# A minibinder at the surface of a Bacillales thioesterase

A tryptophan presents its broad ring from a helix of this target, a thioesterase from Bacillales. Nearby, a short helical stretch offers a proline, a leucine and acidic side chains. The binder that faces them is a helical protein of 83 residues.

Target sequence: MGIHRMELVVRPTDVDVLGHVNNAKYLEYLEWGRVRWYRENRLLSPDVLEQNLNYVVASIHINYRLEVKMDERLTVQTFLARLGNSSMVLKQEILNEQGQRVADAEVIIVLFDTSLRKSTPFPEAMRKRLEALVVTESGPAV

Starting binder: DPTIASLLKLFRDHGDELSPEVQELGRQLQAIYDKFMVKIEKVVREHPDYREFYEMMAGVQAVKAEYAPEDQAIMAKIAKLLQ

Structure prediction before any mutation:
Amino acid sequence: MGIHRMELVVRPTDVDVLGHVNNAKYLEYLEWGRVRWYRENRLLSPDVLEQNLNYVVASIHINYRLEVKMDERLTVQTFLARLGNSSMVLKQEILNEQGQRVADAEVIIVLFDTSLRKSTPFPEAMRKRLEALVVTESGPAV
Amino acid sequence: DPTIASLLKLFRDHGDELSPEVQELGRQLQAIYDKFMVKIEKVVREHPDYREFYEMMAGVQAVKAEYAPEDQAIMAKIAKLLQ
Repeated sequence: MGIHRMELVVRPTDVDVLGHVNNAKYLEYLEWGRVRWYRENRLLSPDVLEQNLNYVVASIHINYRLEVKMDERLTVQTFLARLGNSSMVLKQEILNEQGQRVADAEVIIVLFDTSLRKSTPFPEAMRKRLEALVVTESGPAV
Repeated sequence: DPTIASLLKLFRDHGDELSPEVQELGRQLQAIYDKFMVKIEKVVREHPDYREFYEMMAGVQAVKAEYAPEDQAIMAKIAKLLQ
């Protein structure tokens, strides 16, 4: 299964005075999930880090579906839905302990050349790694 | 779009066709690459926690900023050859 899972616990400092997790914190949880996904798939390995490349979030479409409370255990799921020439689409979900979707997102990532300051195609080695990761849907799943 | 790795591939694939001076530049570039890869690997090992991502990236940038003058000179010679 090409779906990556990362667990975390909601900290007391993650909730606001109304008892809700701040909406910016949900984006941070998603970012942590993406960093783990990059690392475990050799997309932040030394051979990649040596290059003048950066993963830039071009857009996020997020839906906030359920409240979460401090000390709640969450799972961040991440998978690669589509692969373009210099961009990719990640789909992410945050699940509570009951398996309910508390948030979901579509994240467009662009590969950026930091020396040229523009988007750039995935190098061959990175493209091969990414092609192996694409999750092909047989129908709507999210 | 040339990366250090792609330049090394060119030197490896065509090295016998190049002058001895250019072949030596290829070996010197390989040594620079190996040195920085060891340092980058160390930074990655030192930041295993996903919450340390920005600290890890700062460490990688610091390694890249440490090019010694002799390494910079070698890279400049190679850049001139590719013009």

All structures and binding outcomes here are computed estimates, and none has been measured. Each candidate adds swaps to the reference, meaning the best design so far, and is compared with it. Target residues are always marked as such; all others belong to the binder.

## The chain's start, helix 2 and the loop beyond

Q: How does D1S/E41S, which removes acids from the N-terminus and helix 2, compare with the starting binder?

A: It ranks better and becomes the reference. D1 has no lasting target contact, whereas S1 grazes target N52, S115 and L116. E41 rests against target P46, which the shorter serine only brushes. Shedding negative charge may suit a site containing target D47 and E50, but the pose also shifts, and neither swap can be credited alone.

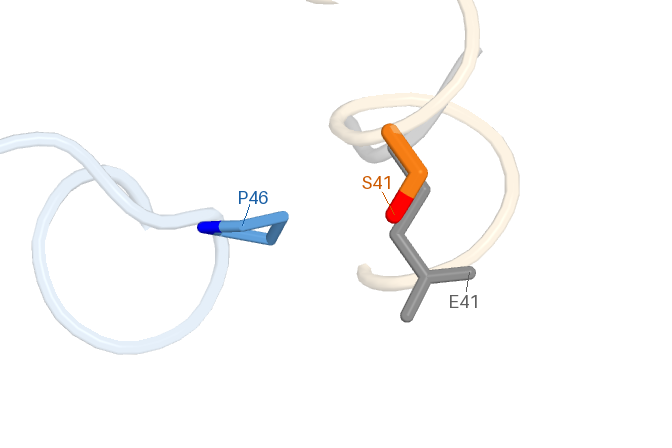
E41S beside target P46, with the old side chain gray, the new one orange and the target residue blue. The close-ups each come from a single predicted structure, whose polar contacts are dashed; a bond that most other predictions lack is treated as absent in the text.

Q: What happens with F11L/R51K, in helix 1 and the loop after helix 2?

A: This candidate scores far below the reference. F11 has no regular partner on the target, while R51 lies against target W32, near the like charge of target R11. The variant cannot be placed reliably, so there are no new contacts to read. F11 might support the binder's own fold, though that is conjecture.

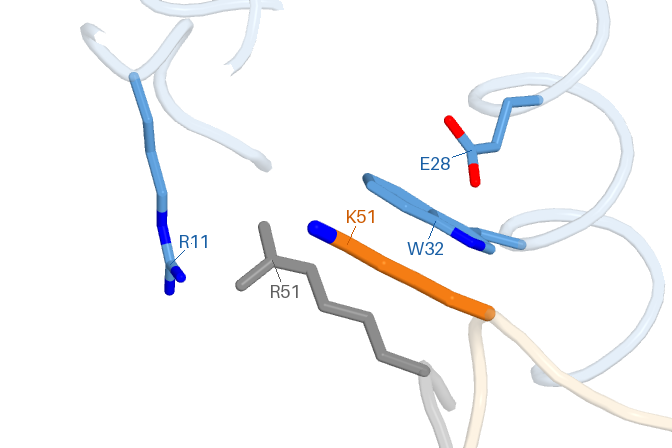
R51K laid onto the reference pose, with target R11, E28 and W32.

Q: S1W/H47Y puts large aromatic rings at two loop positions. What follows?

A: The pair is predicted to diminish binding sharply. In the reference, S1 only skims the target, and H47 makes a backbone hydrogen bond to target R39. No dependable binding arrangement emerges afterward. Tryptophan could crowd the edge of the interface, or tyrosine could reshape the loop that presents this bond.

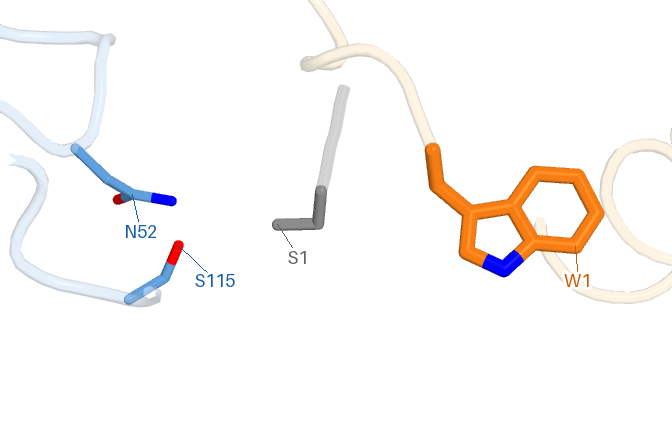
S1W overlaid on the reference pose, near target N52 and S115.

Q: Where does M37I/M57Y, replacing methionines in helices 2 and 3, stand?

A: It ranks far worse. M37 ordinarily covers target P46 and D47, and M57 meets target L49; where their replacements sit is uncertain. Methionine bends to follow a surface, so a branched isoleucine or a rigid tyrosine ring may fit less readily. This candidate cannot separate the two.

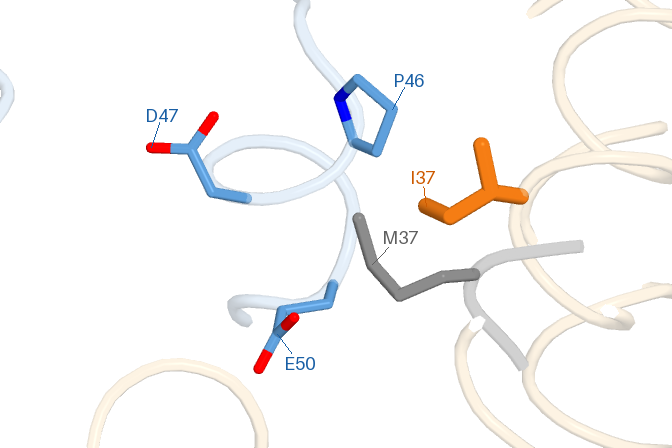
M37I with target P46, D47 and E50.

Q: What about the adjacent loop swaps Y50D/R51V?

A: Predicted binding falls steeply. Y50 lies across target M6, W32 and R36, and R51 also leans on that tryptophan. With aspartate and valine, the model finds no convincing placement. Shortening both side chains, while bringing a charge up to the ring, plausibly leaves this patch poorly covered.

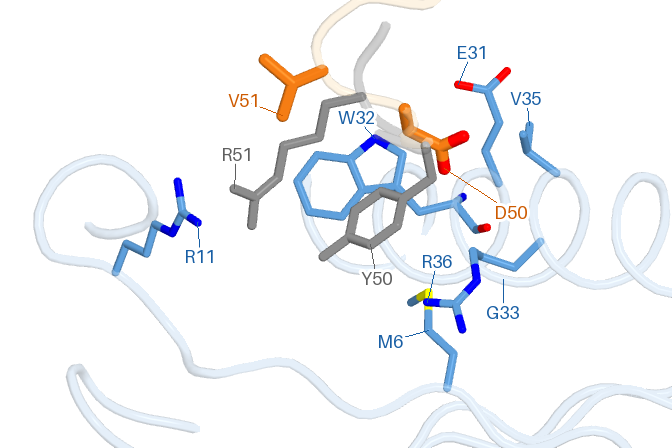
Y50D/R51V on the reference pose, with target M6, R11, E31, W32, G33, V35 and R36.

Q: How does helix 2 respond to Y33K/M37F?

A: The candidate ranks far below the reference. Y33 normally presses against target E50, and M37 against target P46 and D47. Lysine could in principle pair with the glutamate, but the modelled complex is too uncertain to show it. The loss of one ring or the bulk of the other may be responsible.

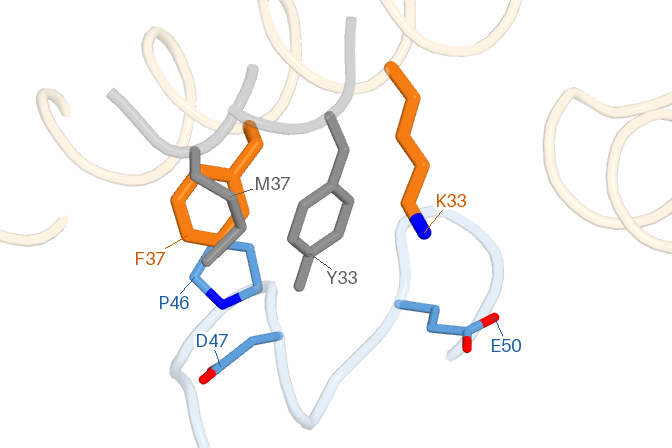
Y33K/M37F alongside target P46, D47 and E50.

Q: M37I/R51E combines a branched side chain with a charge reversal. How does it score?

A: About level with the reference, which stays in place. I37 keeps the contact with target P46 but gives up target D47. E51 still lies against target W32 and removes the like-charge pairing with target R11, without a net gain. Since isoleucine is tolerated here, M57Y looks the likelier cause of the drop with M37I/M57Y.

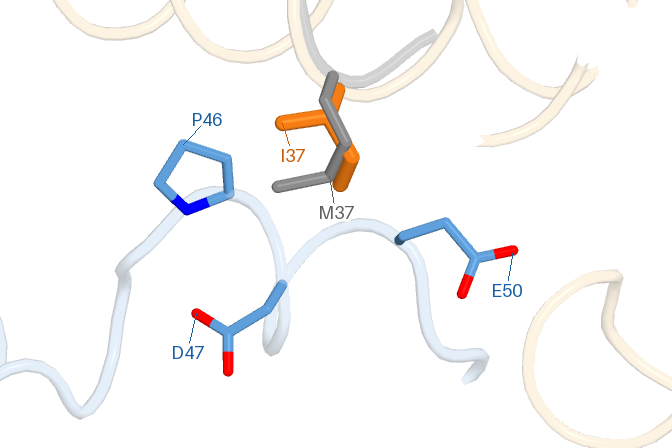
M37I facing target P46, D47 and E50.

Q: What is the effect of A5R/Y33N, in helices 1 and 2?

A: It is predicted to diminish binding greatly. Both original residues face target E50, A5 at the limit of contact and Y33 more closely. The variant has no trustworthy pose, even with arginine offering an opposite charge. Both candidates that remove Y33 fare badly, suggesting that its ring matters, although each carries a second swap.

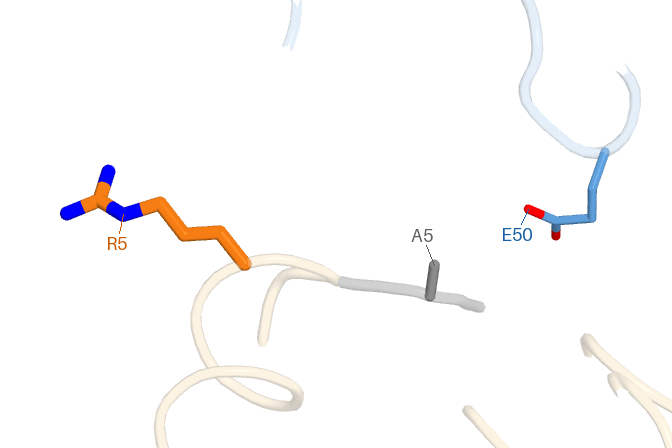
A5R placed on the reference pose, beside target E50.

## Where helices 2 and 3 meet the target's nonpolar patch

Q: I40L/F53I keeps both positions hydrophobic. How does it rank?

A: Far worse. I40 in helix 2 nestles against target P46, L49 and E50, while F53 in helix 3 covers target V35 and L44. The new side chains cannot be located with confidence. Shape probably matters as well as greasiness here: leucine branches at a different point, and isoleucine lacks a flat ring.

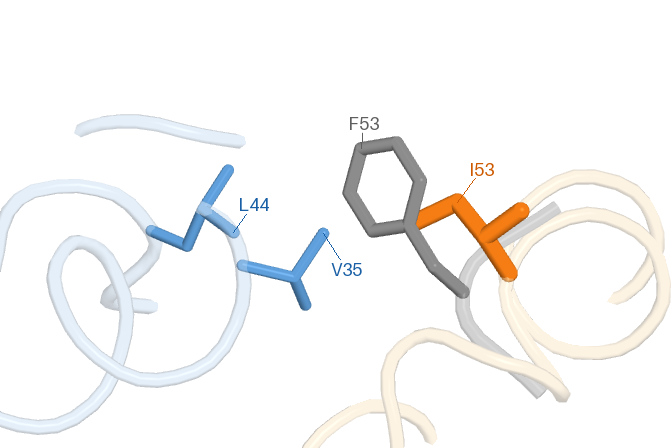
F53I superimposed on the reference pose, with target V35 and L44.

Q: What comes of Y50S/F53Y, where the loop runs into helix 3?

A: It scores above the reference, and both swaps are carried forward. Where Y50 spreads over target M6, W32 and R36, S50 tucks against target W32, V35 and R36 and hydrogen-bonds to the tryptophan's backbone. Y53 retains the ring contacts with target V35 and L44.

Meanwhile, I40 loses touch with target L49 and E50, and K64 loses a hydrogen bond to the backbone of target E50. The serine's close polar fit may outweigh these losses, but neither swap is tested alone.

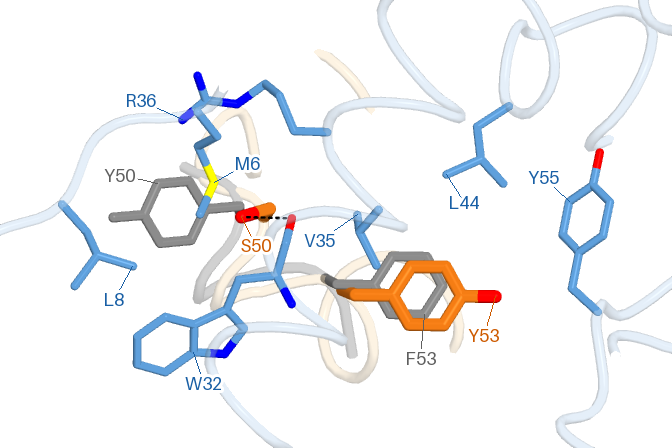
Y50S/F53Y among target M6, L8, W32, V35, R36, L44 and Y55.

Q: I40A/P48A places alanines in helix 2 and the following loop. What is the result?

A: A large drop in predicted binding. A40 scarcely reaches target P46, which I40 contacts well, while position 48 just brushes target R39 either way. M56 comes off target L49, K64 loses its bond to the backbone of target Q51, and S50 trades packing against target R36 for a bond to its backbone. New contacts from Y33 to target E50 and from R51 to target R11 evidently do not compensate. Lost bulk or a looser loop could underlie the rearrangement.

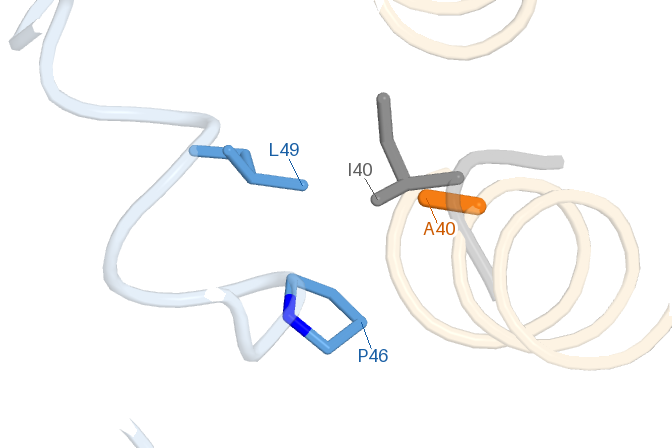
I40A with target P46 and L49.

## Around the target's glutamates and tryptophan

Q: How does A5S/R51K fare?

A: The ranking is essentially unchanged, and the swaps are not kept. S5 turns a marginal contact with target E50 into a hydrogen bond. K51, like arginine, sits on target W32 near the positive target R11, while S50 stops packing against target R36. Lysine's acceptability here points toward F11L as the trouble in F11L/R51K, though the reference has since changed.

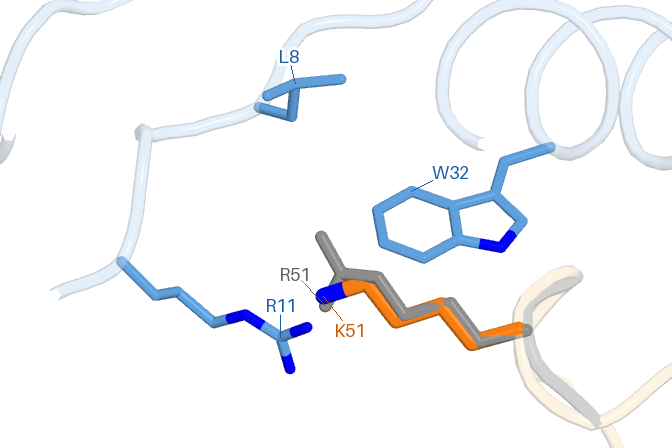
R51K next to target L8, R11 and W32.

Q: What does T3I/A5E do near the N-terminus?

A: It ranks much worse. T3 normally rests on target Q51, and A5 lies just within reach of target E50. The variant yields no credible docked arrangement. Repulsion between E5 and target E50 is a reasonable explanation, but losing the threonine hydroxyl could also contribute.

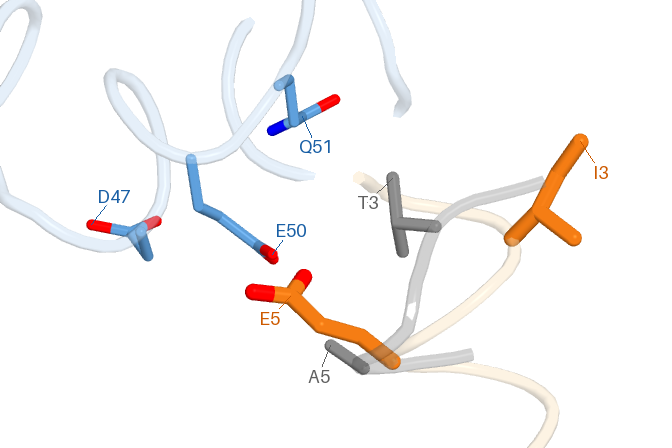
T3I/A5E mapped onto the reference pose, with target D47, E50 and Q51.

Q: And M37L/V60S, in helices 2 and 3?

A: This pair scores well below the reference, a large loss. M37 currently touches target P46 and E50, and V60 helps surround target L49. The binder's placement becomes doubtful after the swaps. A small polar serine seems a poor neighbor for leucine, although the changed shape at position 37 may share the blame.

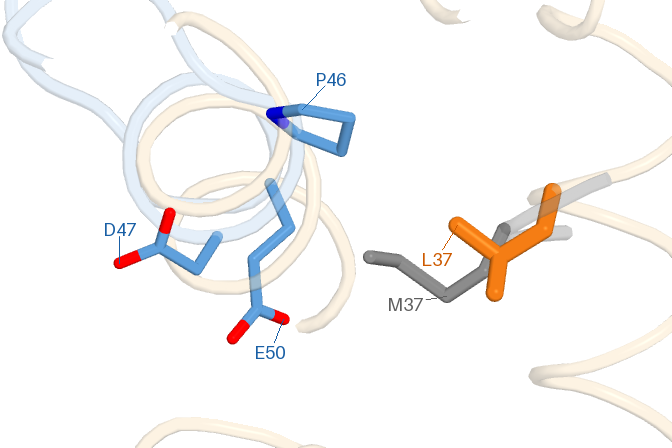
M37L laid over the reference pose, with target P46, D47 and E50.

Q: R51L/A58R takes an arginine from the loop and adds one to helix 3. How does it compare?

A: It ranks worse. L51 preserves the contact with target W32 and removes the like charge near target R11. Position 58 has no consistent target contact before or after. S50 loses its packing against target R36, but that also happens with the neutral A5S/R51K, so the contacts leave this result unexplained.

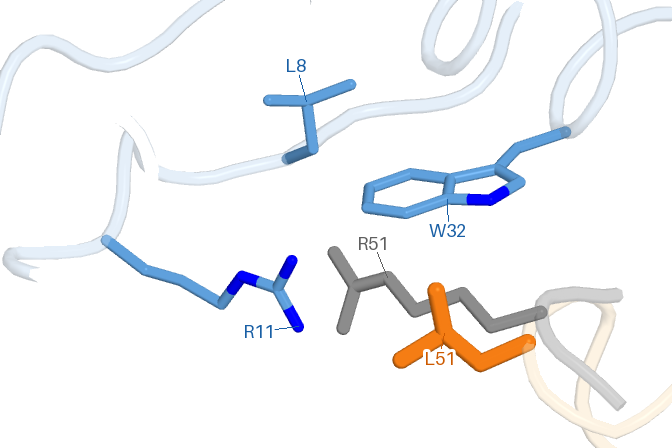
R51L beside target L8, R11 and W32.

Q: What is predicted for A5I/Y54M, in helices 1 and 3?

A: Binding is predicted to diminish substantially. I5 makes fuller contact with target E50 than alanine does, and I40 regains target L49. However, Y54 both lies against target E31 and hydrogen-bonds to it, whereas M54 holds no lasting contact. Methionine has no hydroxyl to offer a carboxylate, which makes the missing tyrosine the likelier cause.

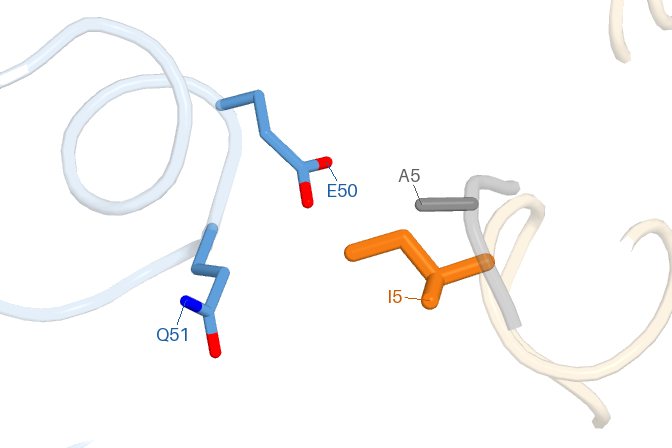
A5I with target E50 and Q51.

Q: Where does S1M/K64S place?

A: Far below the reference. S1 has no stable target contact at this stage. K64, in helix 3, reaches across target E50 to hydrogen-bond with the backbone of target L49 and Q51. The variant's binding geometry is unresolved, but serine is probably too short to reach these carbonyls at the end of the target helix.

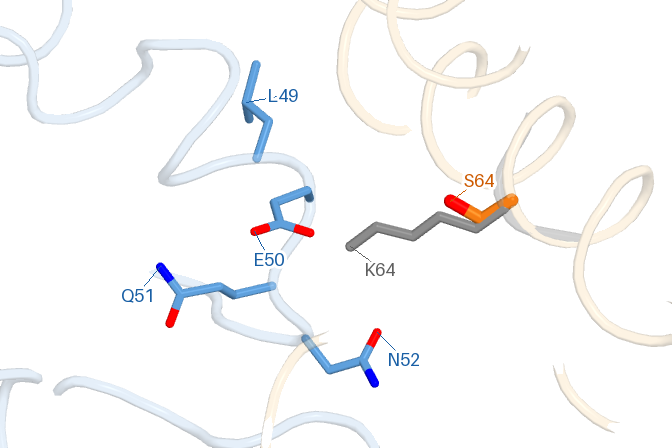
K64S set on the reference pose, with target L49, E50, Q51 and N52.

Q: F36K/V38R exchanges two hydrophobic residues of helix 2 for basic ones. What happens?

A: It is predicted to boost binding greatly and becomes the reference. F36 simply lies against target E50, while K36 keeps that contact and adds a salt bridge. Neither V38 nor R38 engages the target steadily. Y33 picks up target E50, M37 target D47 and I40 target L49, although S50 no longer packs against target R36. The salt bridge is the most direct explanation, but R38 might help through overall charge or helix stability.

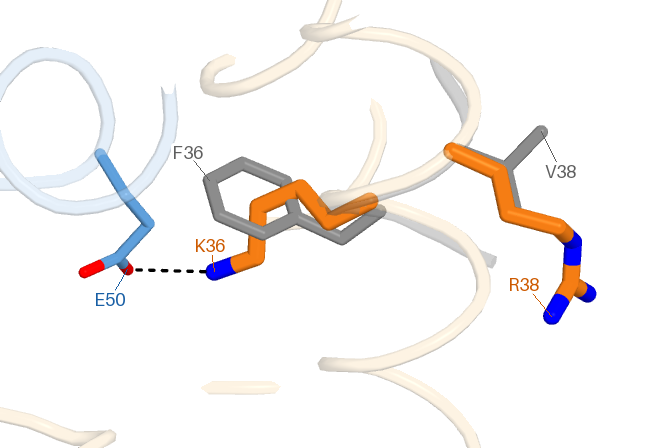
F36K/V38R with target E50.

## The whole interface

The best design overall combines D1S/E41S, Y50S/F53Y and F36K/V38R. It ranks far better than the starting binder, and its interface is predicted with confidence.

Final binder: SPTIASLLKLFRDHGDELSPEVQELGRQLQAIYDKKMRKISKVVREHPDSREYYEMMAGVQAVKAEYAPEDQAIMAKIAKLLQ

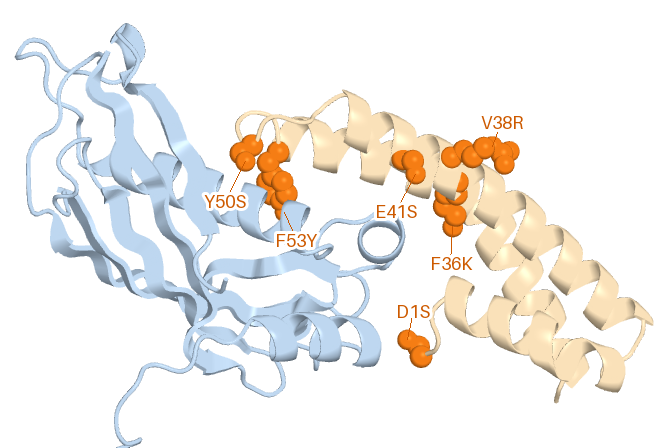
The final complex, with the target pale blue, the binder pale orange and side chains that differ from the start as orange spheres.

Around target E50, the predictions favor long basic side chains: K36 for a salt bridge and K64 for hydrogen bonds to the neighboring backbone, with the ring of Y33 alongside. Target P46 and L49 call for a nonpolar cover, supplied by M37, I40, M56, M57 and V60.

Along the helix carrying target W32, the favored combination is a small hydrogen-bonding serine at position 50, an aromatic ring at 53 over target V35 and L44, and a tyrosine at 54 for target E31. V44 and H47 add backbone hydrogen bonds to target R39. Position 51 appears to accept long side chains of either charge against the tryptophan.

Because the swaps come in pairs, advice on single positions remains an inference. The predictions lean against shrinking I40, V60 or K64, removing the rings at 33, 53 or 54, putting tyrosine at 57, or placing a large or charged residue at 5. They favor a binder that keeps its nonpolar cover intact and meets the target's acidic patch with well-placed positive charge.